Student: The target is bacterial 2-amino-4-hydroxy-6-hydroxymethyldihydropteridine pyrophosphokinase: MSEAMEEKNVKEVALSLGSNVGDSYQTLLSSLKDLSRFVDDMKVSSFYRTDPMDMKYQPDFINLVVAGKTSISPDTLLKKVNSVEKKYGRARSIKYGPRTLDIDIILFGSEIVKRDDLVIPHPAFRRRLFVIEPLAEIAPEMKDPVDGKEVHEILKEARARFSNRIEKL

The starting antibody Fv, numbered sequentially along each chain, is: VH: QVQLVQSGAEVKKPGSSVKVSCKASGGISRSSFVSWVRQAPGQGLEWMGGIVPVGGIINYAQKFQGRVTITADESTSTAYMELSSLRSEDTAVYYCARNDFVKNFSFAFSIWGQGTMVTVSS VL: DIQMTQSPSTLSASVGDRVTITCRASQSIDKFLAWYQQKPGKAPKLLIYKASSLQSGVPSRFSGSGSGTEFTLTISSLQPDDFATYYCQQYEDSPFTFGGGTKVEIK

Predicted starting complex, target first:
Amino acid sequence: MSEAMEEKNVKEVALSLGSNVGDSYQTLLSSLKDLSRFVDDMKVSSFYRTDPMDMKYQPDFINLVVAGKTSISPDTLLKKVNSVEKKYGRARSIKYGPRTLDIDIILFGSEIVKRDDLVIPHPAFRRRLFVIEPLAEIAPEMKDPVDGKEVHEILKEARARFSNRIEKL
Amino acid sequence: QVQLVQSGAEVKKPGSSVKVSCKASGGISRSSFVSWVRQAPGQGLEWMGGIVPVGGIINYAQKFQGRVTITADESTSTAYMELSSLRSEDTAVYYCARNDFVKNFSFAFSIWGQGTMVTVSS
Amino acid sequence: DIQMTQSPSTLSASVGDRVTITCRASQSIDKFLAWYQQKPGKAPKLLIYKASSLQSGVPSRFSGSGSGTEFTLTISSLQPDDFATYYCQQYEDSPFTFGGGTKVEIK
Repeated sequence: MSEAMEEKNVKEVALSLGSNVGDSYQTLLSSLKDLSRFVDDMKVSSFYRTDPMDMKYQPDFINLVVAGKTSISPDTLLKKVNSVEKKYGRARSIKYGPRTLDIDIILFGSEIVKRDDLVIPHPAFRRRLFVIEPLAEIAPEMKDPVDGKEVHEILKEARARFSNRIEKL
Repeated sequence: QVQLVQSGAEVKKPGSSVKVSCKASGGISRSSFVSWVRQAPGQGLEWMGGIVPVGGIINYAQKFQGRVTITADESTSTAYMELSSLRSEDTAVYYCARNDFVKNFSFAFSIWGQGTMVTVSS
Repeated sequence: DIQMTQSPSTLSASVGDRVTITCRASQSIDKFLAWYQQKPGKAPKLLIYKASSLQSGVPSRFSGSGSGTEFTLTISSLQPDDFATYYCQQYEDSPFTFGGGTKVEIK
């Protein structure tokens, strides 16, 4: 008996969060509470620090990743994520510097979405150590639906190719 | 298994200060939220404030603003709570408490220290 | 600050009874509520988080329900180990306030 089509269509999701404006840790923690309203069984990576060497006087970027489950659609998830970002003032600084809060949808089950307003898997995630390192911490066996690679494999490849400074806090 | 070990009981005079320590002796994520909660004899629990050790994010209950200082030493996995200008009504057991966000996100406290009795008397 | 009101303040019950404790918030706290058990001379122990999620190692006779402003802790069949004081706590907004407690006593 296969009842998979009758389930709520629960999918495993991964979200990447970043902030480097004001109290970045507080912003990230508050946004995690908001995300937990629609992401179930939520696991949260450690905080990671990325050196903003290309912009003088900019605070360190603080990043983390969330993995969990959801029964809402990718479109609905995008709307809810955007609402959380807006709550924390997603606005550019005068110098294109600090960001209040960015949230990216990295993975959504095995879905591949290619639209102007939504691309899943996130197109840059495979080259971003500040995404892959935290994601591997909490969900190393999660798969990229494009090529079937698990996150721990993606991390091994990314570490060989990229040397961005990243510190697990 | 994470354990929180607090400093020993203290007897203080009114007007003085007390500093209570809370060490994670089993190892913890430095990204966890550490809170201080007190309980006067025969009374309920009262949240005082908390800190995220790695970020130094500090929140105080309004009632204690100006009298409480919460700090952390990341190198020793130890949080501190200092309460100044002590009064007899500050006589209480002081607990530290936390959760590990990596396993289960919440601000609910899954791990508690054993408590530190602070007695304020003339 | 968000005030948390627990009722009853004291409850007498026998082993095997179904016990219900309620907690009301002065404003919506969504599901961001925890329940703790405390025995004399001991630190509190987390039972329930996010209103209804059972903490690891807590017996299944404990359950939580509610959202918004009204919440309930239920012990389906009271055991000798369950005579204790119970506290709710909201964690929607700082300060993360506790209810006044409910002492569950042997009848």

Tutor: All structures and changes in binding here are predictions, not measurements.

Student: What does H:N104Y+H:F105Y do to the heavy chain?

Tutor: H:N104 grazes target M42, while H:F105 packs against L32, M42 and V44 (unprefixed residues are the target's). The variant is less likely to bind, by the model. H:Y105 keeps that packing and adds a backbone hydrogen bond with M42, but H:F101 loses L29. The hydroxyl may suit this greasy patch poorly.

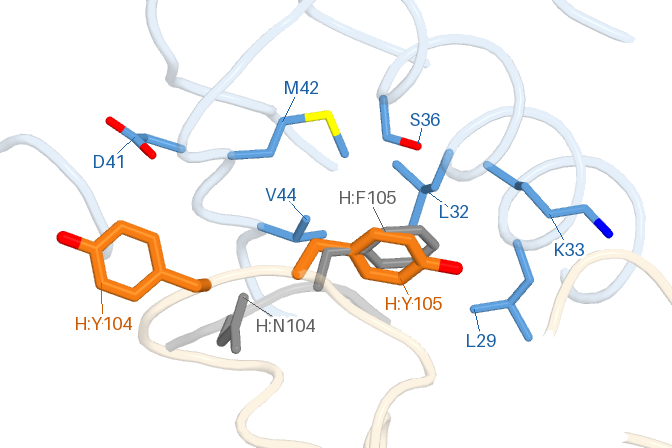
H:F105Y+H:N104Y near L32, M42 and V44, with old side chains gray, new ones orange and target residues blue. In every panel, a dashed line is a polar contact in that particular model; only those that persist from model to model count as bonds in the text.

Student: And H:N104D+L:E92S, which involves the light chain too?

Tutor: L:E92 forms salt bridges with K33 and R37, and H:N104 brushes M42. The model finds binding less likely. Serine keeps the backbone hydrogen bond to K33, but both bridges go, as does L:K50's bond to S36. Lost charge pairing is a plausible cause.

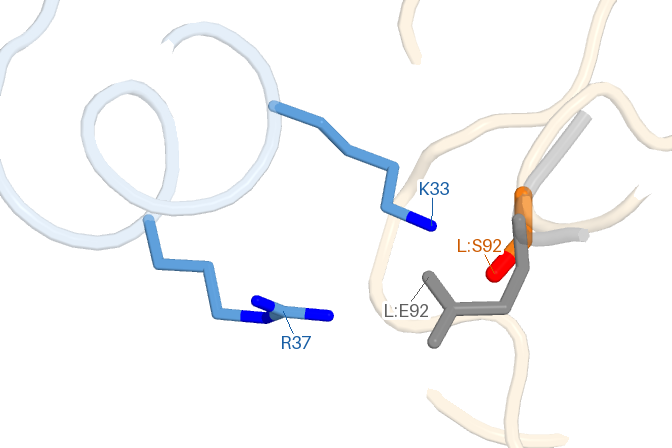
L:E92S beside K33 and R37.

Student: What about H:F105M+L:E92W?

Tutor: These replace the ring on L32, M42 and V44 and the acid facing K33 and R37. Binding becomes far less likely, by the model, with no reliable pose. Altering two anchors together may be too much.

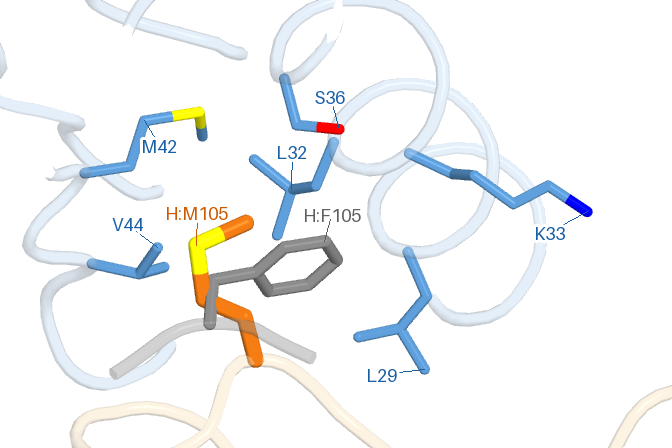
H:F105M among L32, M42 and V44.

Student: How does H:S31T+H:G56N fare?

Tutor: H:S31 rests on F47, and H:G56 has no lasting contact. By the model, this design is far more likely to bind and becomes the running best. H:T31 stays on F47 and H:N56 remains uninvolved, while H:I57 gains L29 and H:F105 gains S36. The loops may settle more snugly, though neither replacement can be credited alone.

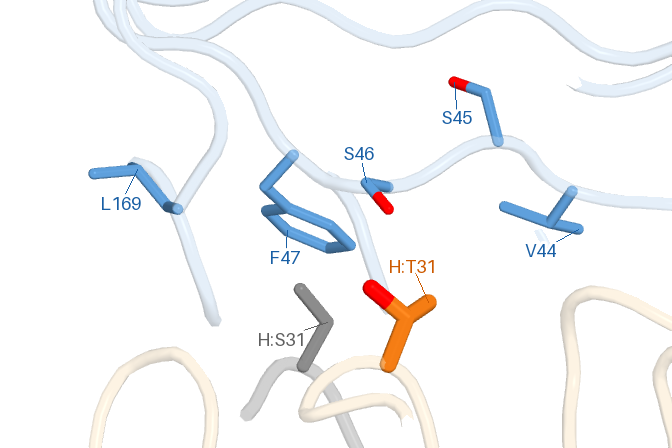
H:S31T near S46 and F47.

Student: On that background, what about H:G55P+L:S94P+L:F96Y?

Tutor: H:G55 skims Y25; the other two make no regular contact. The predicted chance of binding falls sharply. H:P55 packs on Y25 and L:Y96 grazes K33, but H:V54 loses F47. The prolines may constrain their loops awkwardly.

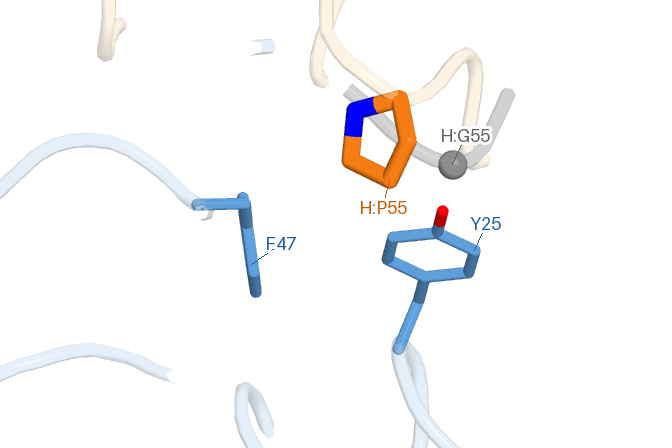
H:G55P with Y25 and F47.

Student: And H:G55R+L:F32L?

Tutor: H:G55 lies lightly against Y25, and L:F32 packs on K33 and R37. The pair is far less likely to bind, and the model cannot place it confidently. Leucine lacks a flat face for those long basic side chains, and arginine may crowd the heavy-chain loop.

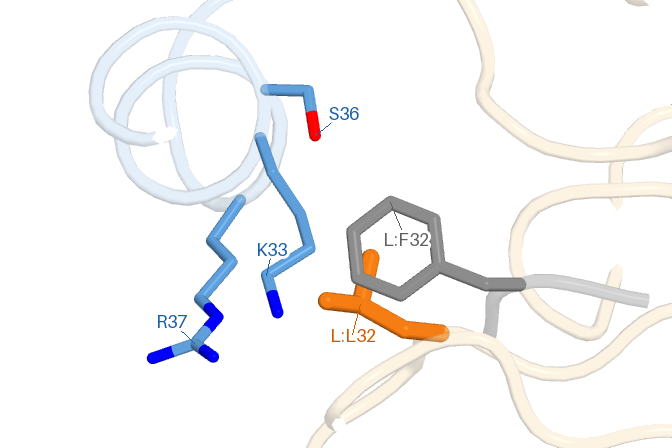
L:F32L near K33 and R37.

Student: What happens with H:V102A+H:K103I?

Tutor: H:V102 lightly touches K43 through S46, E137 and I138, while H:K103 brushes K43. The model rates this more likely to bind, so both replacements join the running best. H:A102 grazes only K43 and V44, and H:I103 grazes M42 and K43. Less bulk at 102, or removing a positive charge near K43, may help the loop fit.

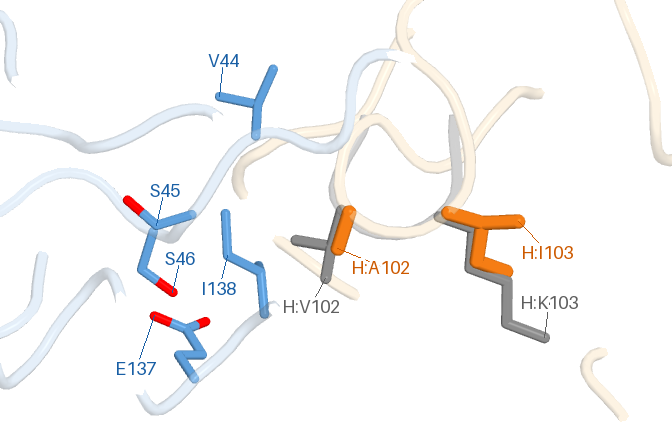
H:V102A+H:K103I near V44, S45, S46, E137 and I138.

Student: How about L:F32V+L:D93S?

Tutor: L:F32 now leans on R37, and L:D93 just reaches K33. Binding is much less likely, by the model, and no dependable pose emerges. Losing both a ring and an acid probably leaves this basic patch poorly matched.

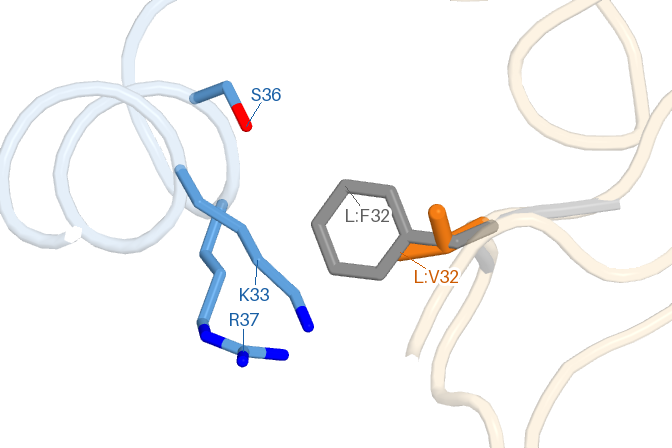
L:F32V, overlaid on the earlier pose, near K33 and R37.

Student: And H:F101R+H:N104L?

Tutor: H:F101 packs on L29 and V44, with a backbone hydrogen bond to V44; H:N104 skims D41 and M42. The model makes this far less likely to bind and leaves its placement uncertain. Burying arginine's charge against hydrophobic residues would be costly.

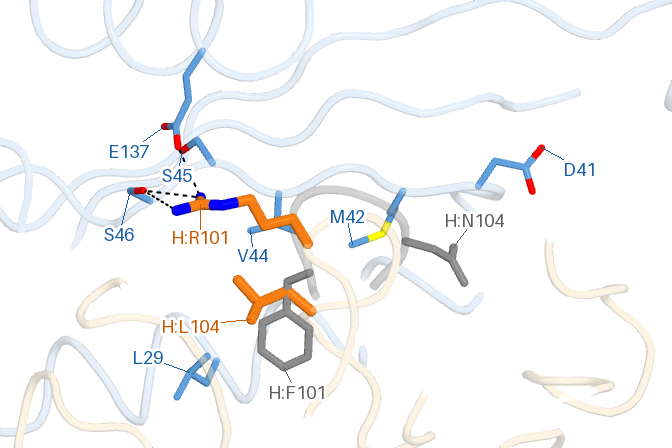
H:F101R+H:N104L near L29, D41, M42 and V44.

Student: What of H:F101Y+H:F105L+L:F32Y?

Tutor: H:F101 covers L29 and V44, H:F105 spans L29, L32, K33, S36, M42 and V44, and L:F32 meets R37. Predicted binding becomes far less likely, without a trustworthy pose. Even conservative replacements may spoil a close fit, though any of the three could be responsible.

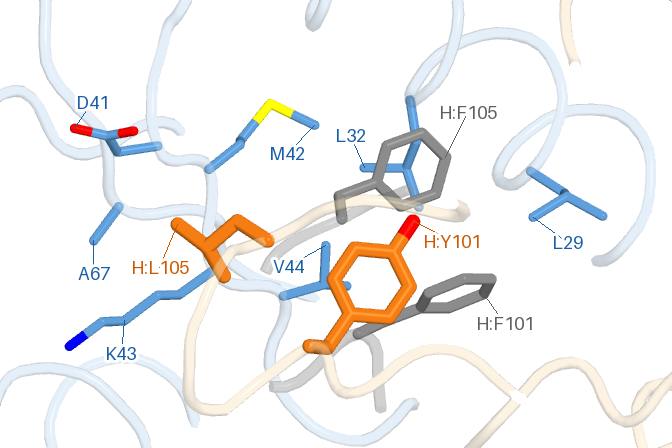
H:F105L+H:F101Y, overlaid on the earlier pose, near L29, L32, M42 and V44.

Student: What does H:I57D+H:F101H+L:D30S do?

Tutor: H:I57 packs on Y25, Q26 and L29, H:F101 on L29 and V44, and L:D30 pairs with R37. This one is less likely to bind, by the model. H:D57 gains hydrogen bonds with Y25 and Q26, but H:H101 loses steady contact, the L:D30 salt bridge disappears, and H:F105 loses its bond with M42. The new polar contacts apparently cannot compensate.

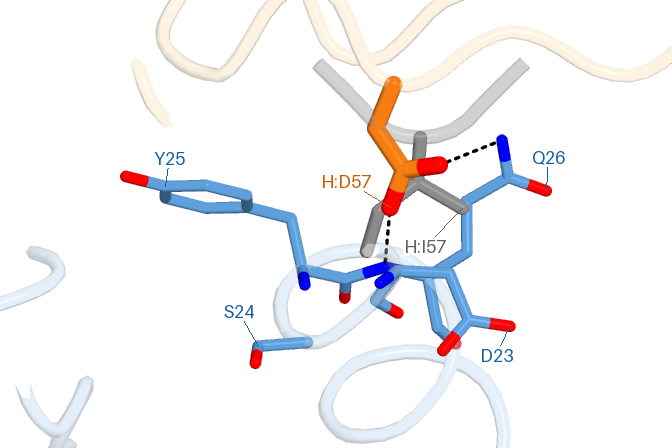
H:I57D near D23, Y25 and Q26, with the old binder overlaid on the new pose.

Student: And H:T31A+H:G55P?

Tutor: H:T31 sits on F47, and H:G55 grazes Y25. The modelled likelihood of binding drops. H:A31 gives up F47. Although H:P55 packs on Y25 and F47, H:V54 trades F47 for L169, and both H:F101 and H:F105 lose L29. Packing at the edge seems to come at the center's expense.

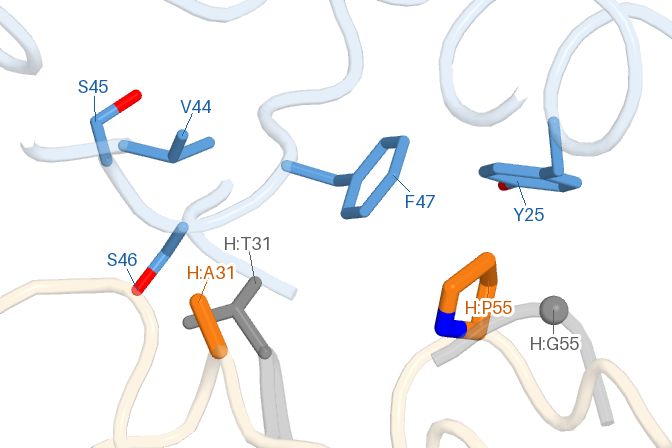
H:T31A+H:G55P near Y25, S46 and F47.

Student: How does H:I103Y+L:D30Y+L:E92W fare?

Tutor: H:I103 brushes M42 and K43; both acids bridge to R37, and L:E92 also to K33. By the model, it is far less likely to bind. The new light-chain rings pack on R37, but the salt bridges vanish. H:Y103 reaches E137 and I138 and bonds with V44's backbone, while H:F101 loses V44. Aromatic bulk appears a poor substitute for the original pairings.

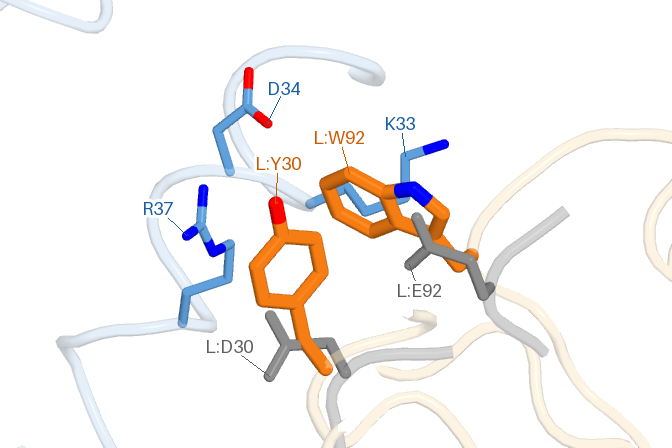
L:E92W+L:D30Y near K33 and R37.

Student: What about H:A102G+H:N104G?

Tutor: H:A102 skims K43 and V44, and H:N104 skims D41 and M42. The model finds it about as likely to bind, so the running best stands. The glycines keep light contacts, H:V54 gains L169, and L:K50 loses a bond to V39. These two side chains probably contribute little.

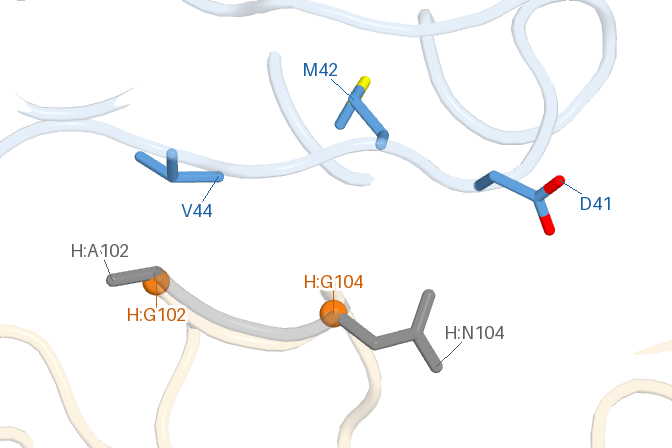
H:A102G+H:N104G near D41, M42 and V44.

Student: And H:F105H+H:F107L?

Tutor: H:F105 fills the patch between L32 and M42, and H:F107 packs on L29. Binding is far less likely in the model, which finds no convincing pose. A polar ring and a smaller side chain probably cover this hydrophobic surface poorly.

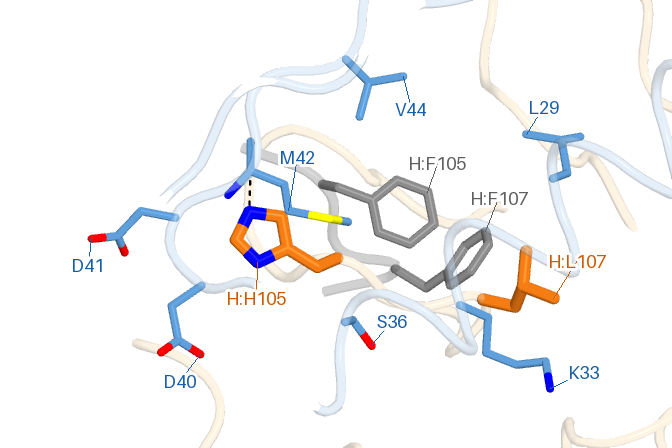
H:F105H+H:F107L near L29, M42 and V44.

Student: What happens with H:N104D+L:K50R?

Tutor: H:N104 lies near D41 and M42. L:K50 bridges to D40 and hydrogen-bonds to the backbones of S36 and V39. The result is less likely to bind, by the model. Arginine keeps D40 and S36 but loses V39, while H:D104 puts a negative charge beside D41. Repulsion could also have contributed in the earlier H:N104D trial.

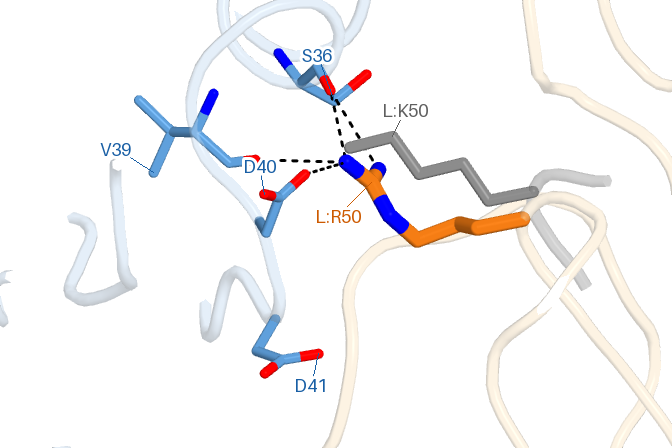
L:K50R near S36, V39 and D40.

Student: And H:V34I+H:A108S+H:S110P?

Tutor: None of these has steady contact with the target. The design is more likely to bind, by the model, and becomes the running best. The new residues stay off the interface, and H:V54 gains L169. The contacts hardly explain the gain; better loop support is one possibility.

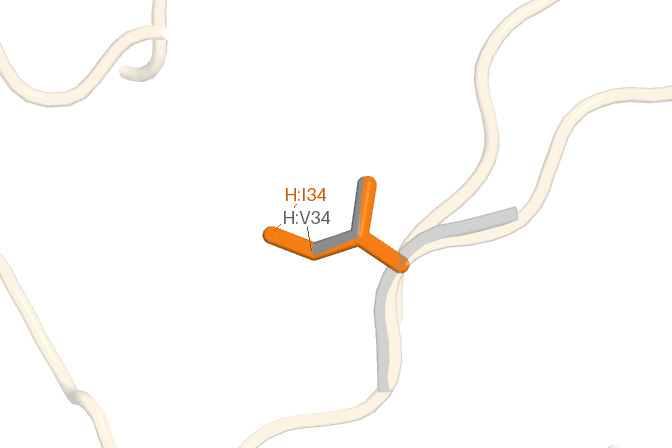
H:V34I, with no target residue near enough to draw.

Student: Which design is best overall?

Tutor: The one carrying H:S31T+H:V34I+H:G56N+H:V102A+H:K103I+H:A108S+H:S110P, which the model places confidently and finds far more likely to bind than the start: VH: QVQLVQSGAEVKKPGSSVKVSCKASGGISRTSFISWVRQAPGQGLEWMGGIVPVGNIINYAQKFQGRVTITADESTSTAYMELSSLRSEDTAVYYCARNDFAINFSFSFPIWGQGTMVTVSS VL: DIQMTQSPSTLSASVGDRVTITCRASQSIDKFLAWYQQKPGKAPKLLIYKASSLQSGVPSRFSGSGSGTEFTLTISSLQPDDFATYYCQQYEDSPFTFGGGTKVEIK

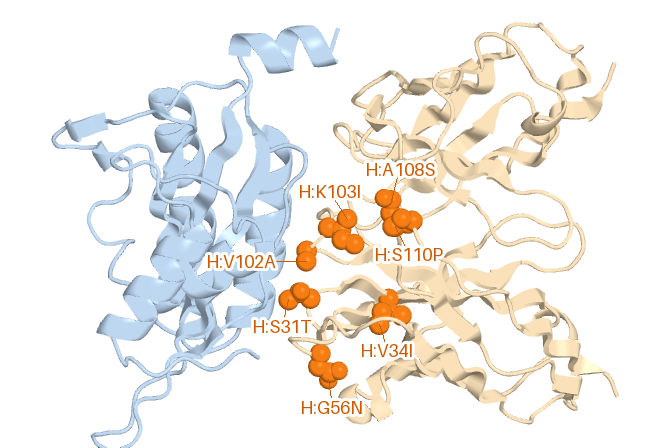
The final complex, with the target pale blue, the binder pale orange and changed side chains as orange spheres.

Student: What does this target want from a binder?

Tutor: The predictions favor phenylalanines at H:101, H:105 and H:107 over the hydrophobic patch of L29, L32, M42 and V44, with backbone hydrogen bonds to M42 and V44. Alongside, H:T31, H:V52, H:V54 and H:I57 provide compact packing across Y25, L29 and F47. The basic K33 and R37 suit acids at L:30 and L:92 and phenylalanine at L:32, while L:K50 pairs with D40.

They argue against polar or smaller substitutes for those rings, trading salt bridges for bulk, an acid at H:104 beside D41, and replacing H:G55. Since the replacements came in groups, each individual preference is an inference. The predicted gains all come from changes around the main anchors that leave the anchors themselves intact.